Side-chain changes in a nanobody against an iron-sulfur cluster biosynthesis protein

The starting design was a 118-residue nanobody, modelled against an iron-sulfur cluster biosynthesis protein from Actinospicaceae. It lay across a helix and neighbouring strands of the target, using all three CDR loops and part of its framework. All structures and binding outcomes described here were computed, and none was tested at the bench.

Target sequence: MLALTDTAVGVIHDLTTQPGLPDGTGLRIAPQAGDNGVGPAFALSLSQAPQAADEVIETADTRVYLEPGVAQQLDDKVLDAHIDEQGEIAFLISQQQPPHTPWQGE

Starting nanobody: QVQLVESGGGLVQPGGSLRLSCAASGFTLSDYLMIWVRQAPGKGPEWIAYIMTSGSTYRDDSTKGRFTISRDNAKNTLYLQMTSLKPEDTALYYCARPDVYTLRFDYRGPGTQVTVSS

Modelled complex:
């Protein structure tokens, strides 16, 4: 199943629990509908509840909803969060590969 | 209405220290992820540090060890403690909060100028 870094858990928690959001709000990961960008991109959005057949990851009052096809693609991956060069929140999906290789695709 | 106002900047010699403040109104600061960002003339924005609602803090590698983010929930105020200041730290420093709908740091203050020079 998709693993979350501590940073990703904290960021997702803070974004999904902001005042005014309904209980059950989580980060939903689905296939990107458009073809802007390189390769198969994922669409990330806030969702008040899981859609039918979504896989649910719940930890530390943080919810991630995975579209079923996405859940299969991410089974051996790690979701991380960071601040990009523009100073905005960005999510990164990477492989759970601890090898010494310093280069990884972004 | 959401408002952020930074203060504490000024002219300081290299090696000096400053503490910046970011006073928040219109929202409870401890309910949000908060960030400090700086922008030097001729450069794009550069994030410095952020603090989560839990109190966990994260710093950019280039400034780690010299800059510390913190908050005082009773005063609804965010802080940036800067030490060992260098001329390359000269910039406009501002705090920011995410917008619920865009997931971007759309709420920000006007900033406070920090100038490090002999």
């Amino acid at each position: 199943m998709l693993a979350l870094t501590d940073t990703a858990v904290g960021v997702i928690h803070d974004l999904t629990t902001q005042p005014g959001l309904p209980d059950g709000t989580g980060l939903r990961i689905a296939p990107q509908a458009g073809d802007n960008g390189v390769g198969p991109a994922f669409a990330l959005s806030l969702s008040q509840a899981p859609q039918a057949a979504d896989e649910v990851i719940e930890t530390a009052d943080t919810r991630v909803y995975l579209e079923p096809g996405v859940a299969q693609q991410l089974d051996d991956k790690v979701l991380d969060a960071h601040i990009d060069e523009q100073g905005e929140i960005a999510f990164l999906i990477s492989q759970q590969q601890p090898p010494h290789t310093p280069w990884q695709g972004e | 209405q959401v408002q952020l106002v930074e203060s504490g900047g000024g002219l300081v010699q290299p090696g000096g220290s400053l503490r910046l403040s970011c006073a928040a109104s219109g929202f409870t600061l401890s309910d949000y992820l908060m960030i400090w960002v700086r922008q030097a003339p001729g450069k794009g924005p550069e994030w410095i540090a952020y603090i989560m609602t839990s109190g966990s803090t994260y710093r950019d590698d280039s400034t780690k060890g010299r800059f510390t983010i913190s908050r005082d929930n009773a005063k609804n105020t965010l802080y940036l403690q800067m030490t060992s200041l260098k001329p390359e730290d000269t910039a406009l420093y501002y705090c920011a909060r995410p917008d619920v709908y865009t997931l971007r740091f759309d709420y920000r203050g006007p900033g406070t100028q920090v100038t490090v020079s002999s």

Numbering runs sequentially along each chain rather than by an antibody scheme, and all mutations were in the binder. In CDR1, Asp31 and Tyr32 rested against target Pro19, Tyr32 also met target Gln18, and Leu33 touched target Ile89. In CDR2, Met52 lay on Gly10 and Val11 of the target helix, while Thr53 hydrogen-bonded to target Asp14. Binder Ile35, Trp47, Tyr50 and Phe105 gathered around target Ile83. In CDR3, Pro98, Val100 and Leu103 covered the target's Leu15, Gln18, Leu21 and Leu46, and Arg104 lay against target Glu88. Each variant was compared with its parent, the best design up to that point.

1. Predicted affinity after Arg104→Pro fell sharply. The arginine had lain against target Glu88, where its positive charge suited the acidic side chain, and with proline the nanobody could not be placed reliably. Proline removes that charge and restricts the backbone, so it may also have disturbed the flanking binder residues, Leu103 and Phe105.

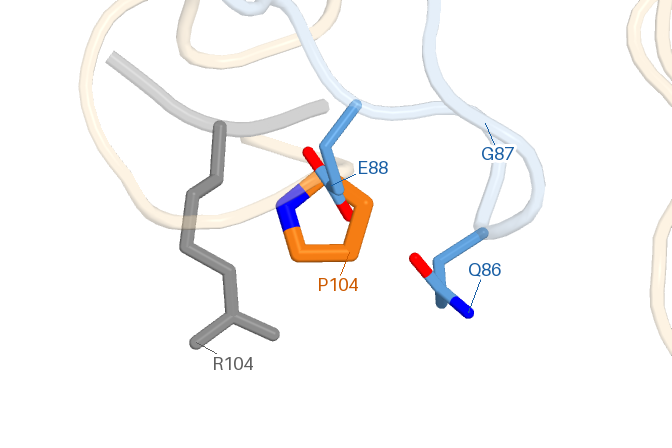
Arg104→Pro, laid onto the parent's pose near target Gln86, Gly87 and Glu88, with the old side chain in gray, the new one in orange and target residues in blue. Here and below, any dashes link polar atoms that lie close in one sampled model; the discussion ignores those that don't recur across predictions.

2. Modelled engagement of the target by the Phe105→Arg variant waned. The phenylalanine had contacted target Ile83, Glu88 and Ile89, with a backbone hydrogen bond to that glutamate. The variant had no well-defined binding mode, but a charged guanidinium group was probably a poor substitute for an aromatic ring beside two isoleucines.

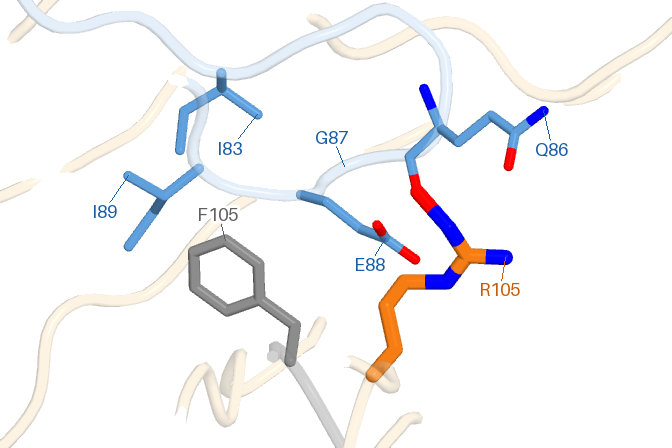
Phe105→Arg beside target Ile83, Glu88 and Ile89.

3. Here Leu33→Tyr greatly lowered predicted binding. The CDR1 leucine had made a hydrophobic contact with target Ile89, and the tyrosine variant gave no trustworthy arrangement of the two chains. A longer, rigid side chain ending in a hydroxyl may have been more than this spot could hold.

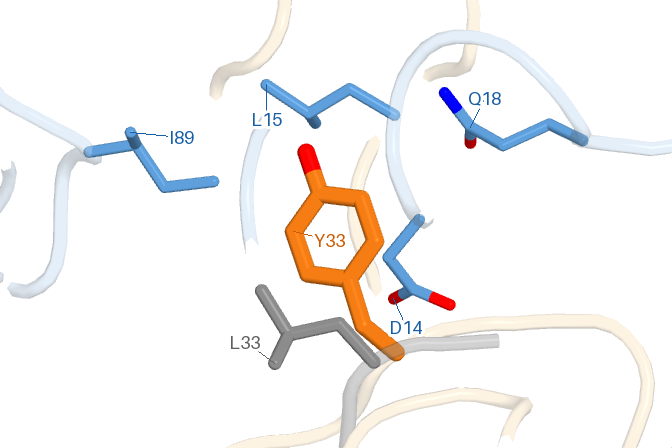
Leu33→Tyr with target Asp14, Leu15, Gln18 and Ile89.

4. Modelling Asp99→Ser + Arg104→Leu suggested much poorer binding. Within CDR3, Asp99 had only grazed target Gln18, whereas Arg104 had rested on target Glu88, and the variant's contacts could not be assigned. Losing the positive charge near the glutamate is one plausible cause. The aspartate might also have helped shape the loop, and the pair did not separate these effects.

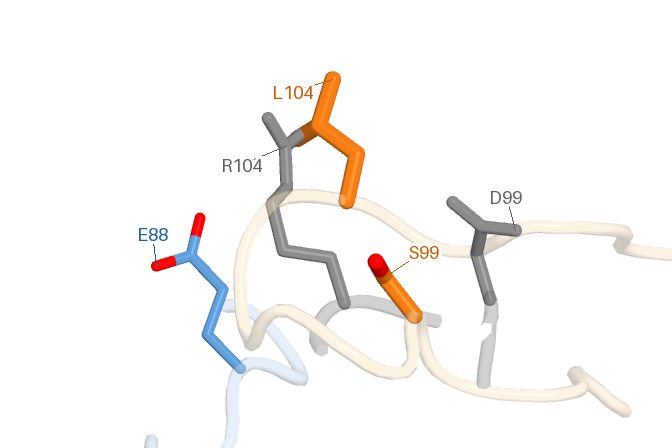
Asp99→Ser + Arg104→Leu, shown with target Glu88.

5. Computed affinity after Val100→Thr + Phe105→Gln was greatly reduced. Val100 had sat against target Gln18 and Leu21, and Phe105 against target Ile83, Glu88 and Ile89. The variant's position on the target was uncertain. Both mutations put polar groups where hydrocarbon had met hydrocarbon, which probably made burial more costly, though neither could be blamed alone.

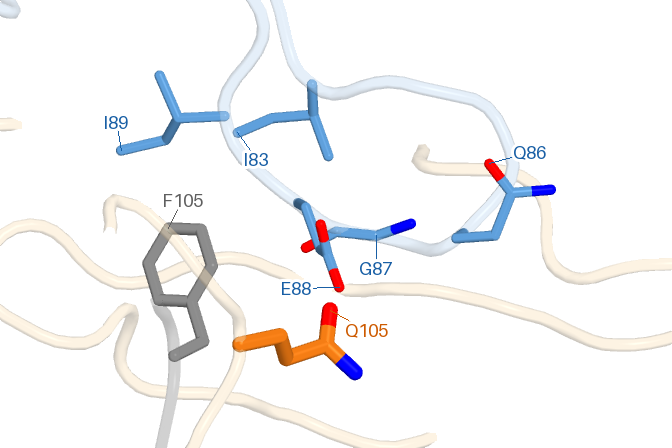
Phe105→Gln near target Ile83, Glu88 and Ile89.

6. Predicted engagement by the Leu103→Phe variant strengthened. The CDR3 leucine had reached target Leu15 and Leu46. Phenylalanine kept both and extended to target Leu27, Ser45 and Phe91. The larger ring appeared to fill a mostly hydrophobic recess between helix and strands that leucine had only partly occupied. This variant became the parent.

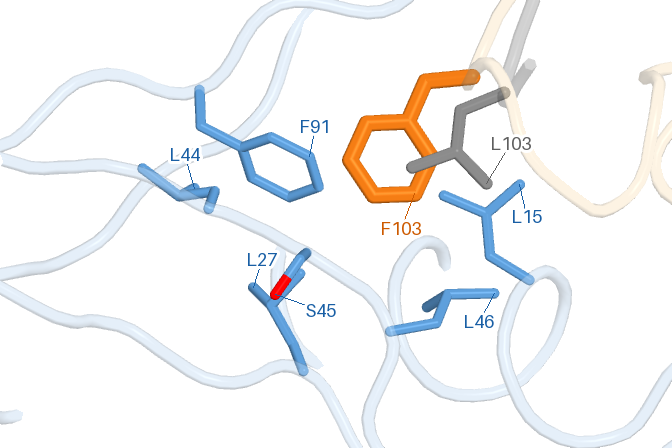
Leu103→Phe among target Leu15, Leu27, Leu44, Ser45, Leu46 and Phe91.

7. On this background, Leu33→Arg lowered expected binding severely. In the new parent Leu33 lay against target Asp14, so a salt bridge might have seemed within reach, yet no dependable complex emerged. Taken with the tyrosine result, this suggested that the position had little tolerance for large side chains with polar ends, even beside an opposite charge.

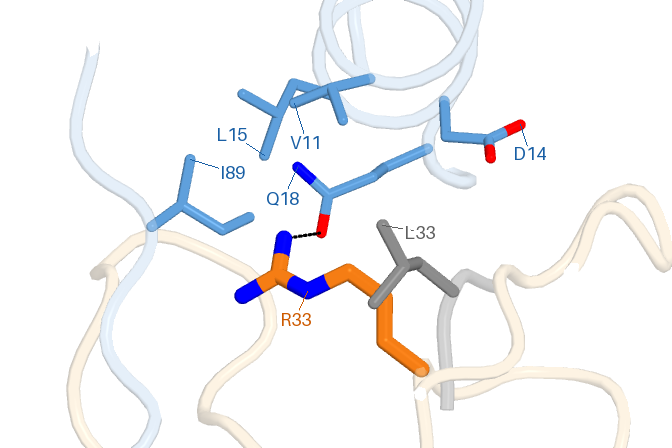
Leu33→Arg with target Val11, Asp14, Leu15, Gln18 and Ile89.

8. The prediction for Tyr50→Phe + Phe105→Leu pointed to much poorer binding. Phe50 in CDR2 kept target Ile83 and added target Val11. Leu105, however, touched only target Gly87, giving up target Ile83 and Ile89 and the backbone hydrogen bond to target Glu88. Elsewhere, binder Tyr58, Pro98 and Val100 gained target Thr7, Ile89 and Leu15, respectively, while Val100 lost target Leu21 and Phe103 lost target Leu27 and Leu46. The smaller leucine may have let CDR3 slip from its seat, although a contribution from the missing Tyr50 hydroxyl could not be excluded.

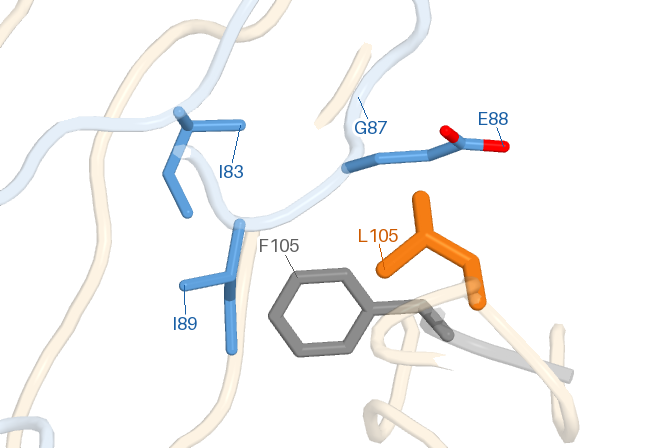
Phe105→Leu beside target Ile83, Gly87, Glu88 and Ile89.

9. Predicted affinity after Thr53→Tyr + Phe105→Glu dropped steeply. Thr53 had held target Asp14 through both backbone and side-chain hydrogen bonds, and Phe105 had covered target Ile83 and Ile89. The variant could not be positioned with confidence. Tyrosine probably could not reproduce threonine's short reach to the aspartate, while glutamate brought negative charge to a hydrophobic patch next to target Glu88. Either change could have been damaging.

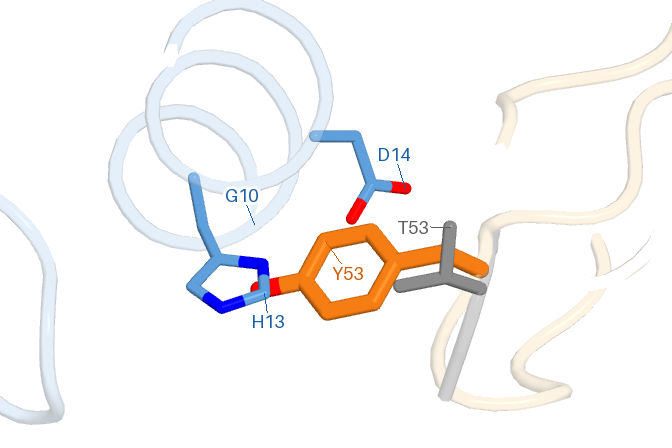
Thr53→Tyr, laid onto the parent's pose beside target Gly10, His13 and Asp14.

10. Modelled engagement by the Pro98→Val variant weakened greatly. The proline, near the start of CDR3, had rested on target Leu15, and the valine variant found no clear seat. Since valine is also small and nonpolar, the lost contact alone hardly explained the result. The proline ring may have been holding the loop in a useful shape.

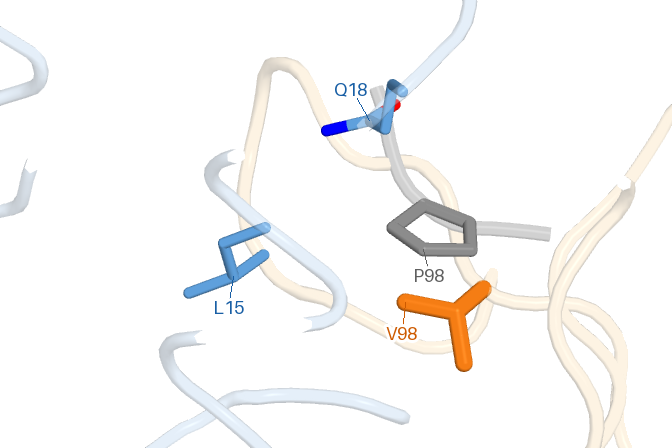
Pro98→Val next to target Leu15 and Gln18.

11. Here Pro98→Arg cut predicted binding sharply. A long, charged side chain replaced the compact ring against target Leu15, and the geometry of the complex was again unresolved. That two such different replacements both fared badly supported the idea that proline's backbone constraint mattered.

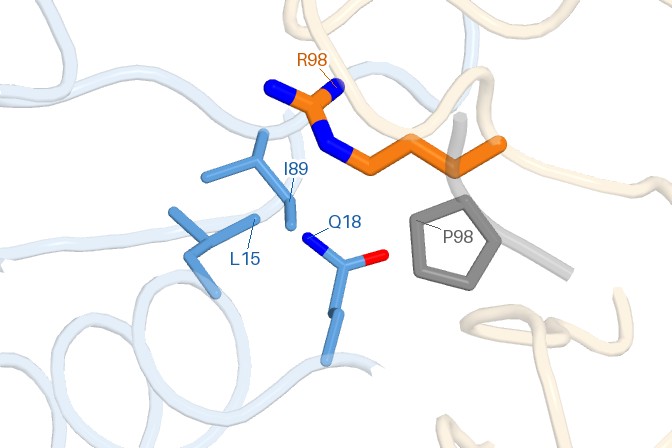
Pro98→Arg with target Leu15, Gln18 and Ile89.

12. Modelling Pro98→Gln + Phe103→Tyr indicated far poorer binding. The parent's Pro98 had touched target Leu15, and its Phe103 had nestled among target Leu15, Leu27, Ser45, Leu46 and Phe91. No reliable contacts could be read from the variant. A hydroxyl might be costly in that recess, but other replacements of Pro98 had caused large losses by themselves, so the tyrosine's own effect remained unknown.

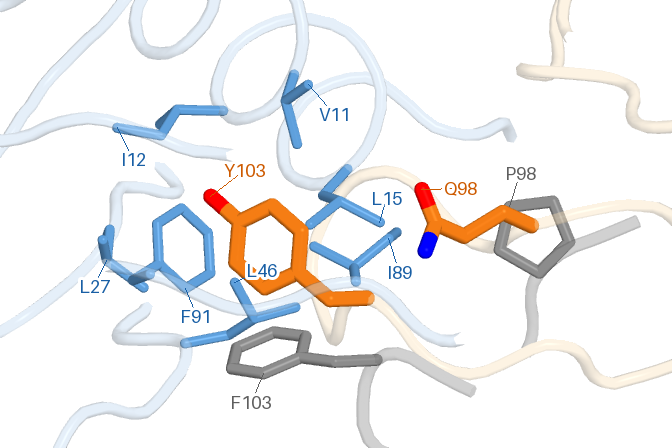
Pro98→Gln + Phe103→Tyr, laid onto the parent's pose among target residues including Leu15, Leu27, Leu46, Ile89 and Phe91.

13. Computed affinity after Tyr58→Lys improved. The CDR2 tyrosine had merely brushed Thr7 on the target helix, whereas lysine lay against it and formed a hydrogen bond. Binder Met52 lost its own contact with that threonine. The flexible lysine probably brought a donor to the threonine more easily than the rigid ring could. This variant, carrying Lys58 and Phe103, became the parent.

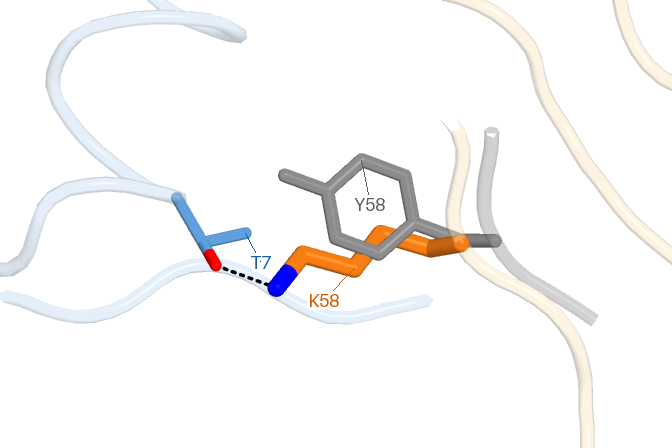
Tyr58→Lys beside target Thr7.

14. Predicted engagement by the Tyr50→Val variant declined. Tyrosine had belonged to the cluster around target Ile83, and valine made no persistent contact with the target. Binder Leu33 and Met52 picked up target Asp14 and Val11, respectively, while Val100 lost target Gln18. Valine was apparently too short to reach the isoleucine, and the adjustments elsewhere did not compensate.

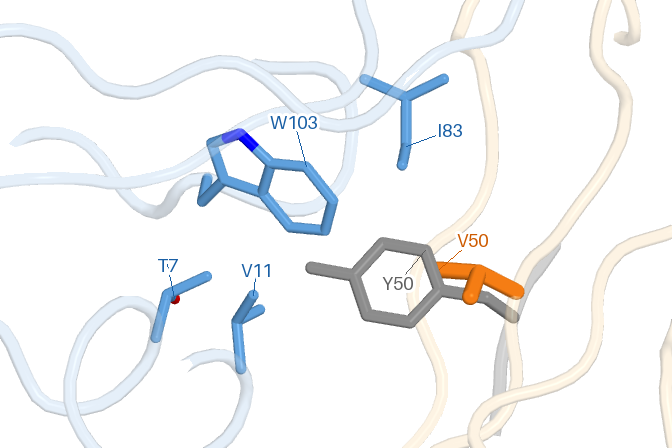
Tyr50→Val with the target's Thr7, Val11, Ile83 and Trp103.

15. Here Asp31→Lys + Val100→Pro raised predicted binding. Lys31 rested on target Pro19 just as the aspartate had, while Pro100 kept target Gln18 and Leu21 and added target Leu46. Binder Pro98 gained a backbone hydrogen bond to target Gln18 and a contact with target Ile89, and Leu33 met target Asp14. In exchange, Phe105 lost both its packing and its backbone hydrogen bond with target Glu88. The second proline may have settled CDR3 against the leucines, and lysine may have suited the target's overall acidity, but neither mutation was tried alone. Both were carried forward.

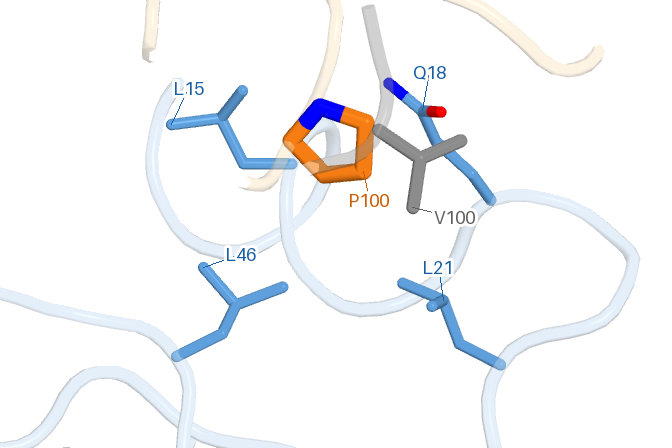
Val100→Pro among target Leu15, Gln18, Leu21 and Leu46.

16. The model of Tyr32→Asn suggested poorer binding. The CDR1 tyrosine had covered target Gln18 and Pro19, whereas asparagine scarcely reached the glutamine and no longer met the proline. Aromatic rings sit well against proline, and the short amide probably could not replace that broad surface. The parent was retained.

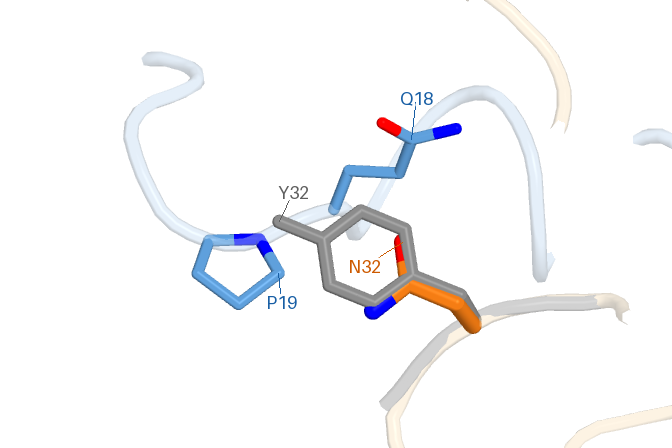
Tyr32→Asn beside target Gln18 and Pro19.

The best design overall was variant 15, which carried Asp31→Lys + Tyr58→Lys + Val100→Pro + Leu103→Phe. Its predicted binding was far better than that of the starting design, and its interface was modelled with confidence.

Final nanobody: QVQLVESGGGLVQPGGSLRLSCAASGFTLSKYLMIWVRQAPGKGPEWIAYIMTSGSTKRDDSTKGRFTISRDNAKNTLYLQMTSLKPEDTALYYCARPDPYTFRFDYRGPGTQVTVSS

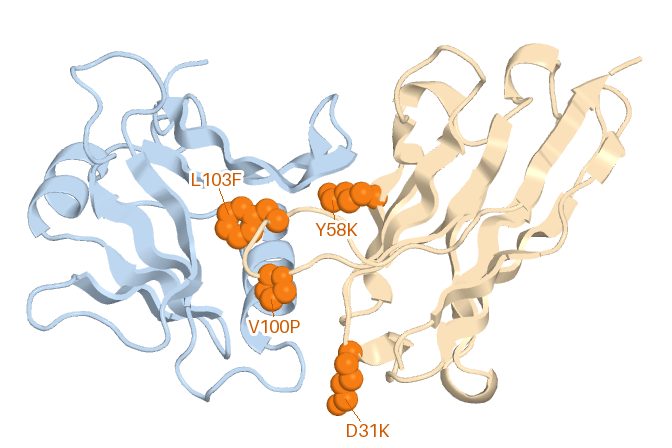
The whole final complex, with the target in pale blue, the binder in pale orange and the side chains that differ from the start as orange spheres.

Taken together, the predictions favor a binder that covers two hydrophobic areas of this target with aromatic rings. One is the recess lined by target Leu15, Leu27, Leu44, Leu46 and Phe91, where phenylalanine at binder position 103 did better than leucine and, in the final model, also made a main-chain hydrogen bond with target Ile89. The other centres on target Ile83, where Tyr50 and Phe105 were preferred, alongside binder Ile35 and Trp47. In the rest of CDR3, the models favor proline at 98 and arginine at 104, next to target Glu88. Proline at 100 was favored in combination with lysine at 31 in CDR1.

Around that core, the predictions favor an aromatic ring at binder position 32 over target Pro19, a modest aliphatic side chain at 33, and hydrogen-bonding partners for the helix: Lys58 for target Thr7 and, on less direct evidence, Thr53 for target Asp14. They argue against bulky polar or charged residues at binder position 33, replacing Pro98, proline at 104, charge at 105, and shortening the aromatic side chains at 32 and 50.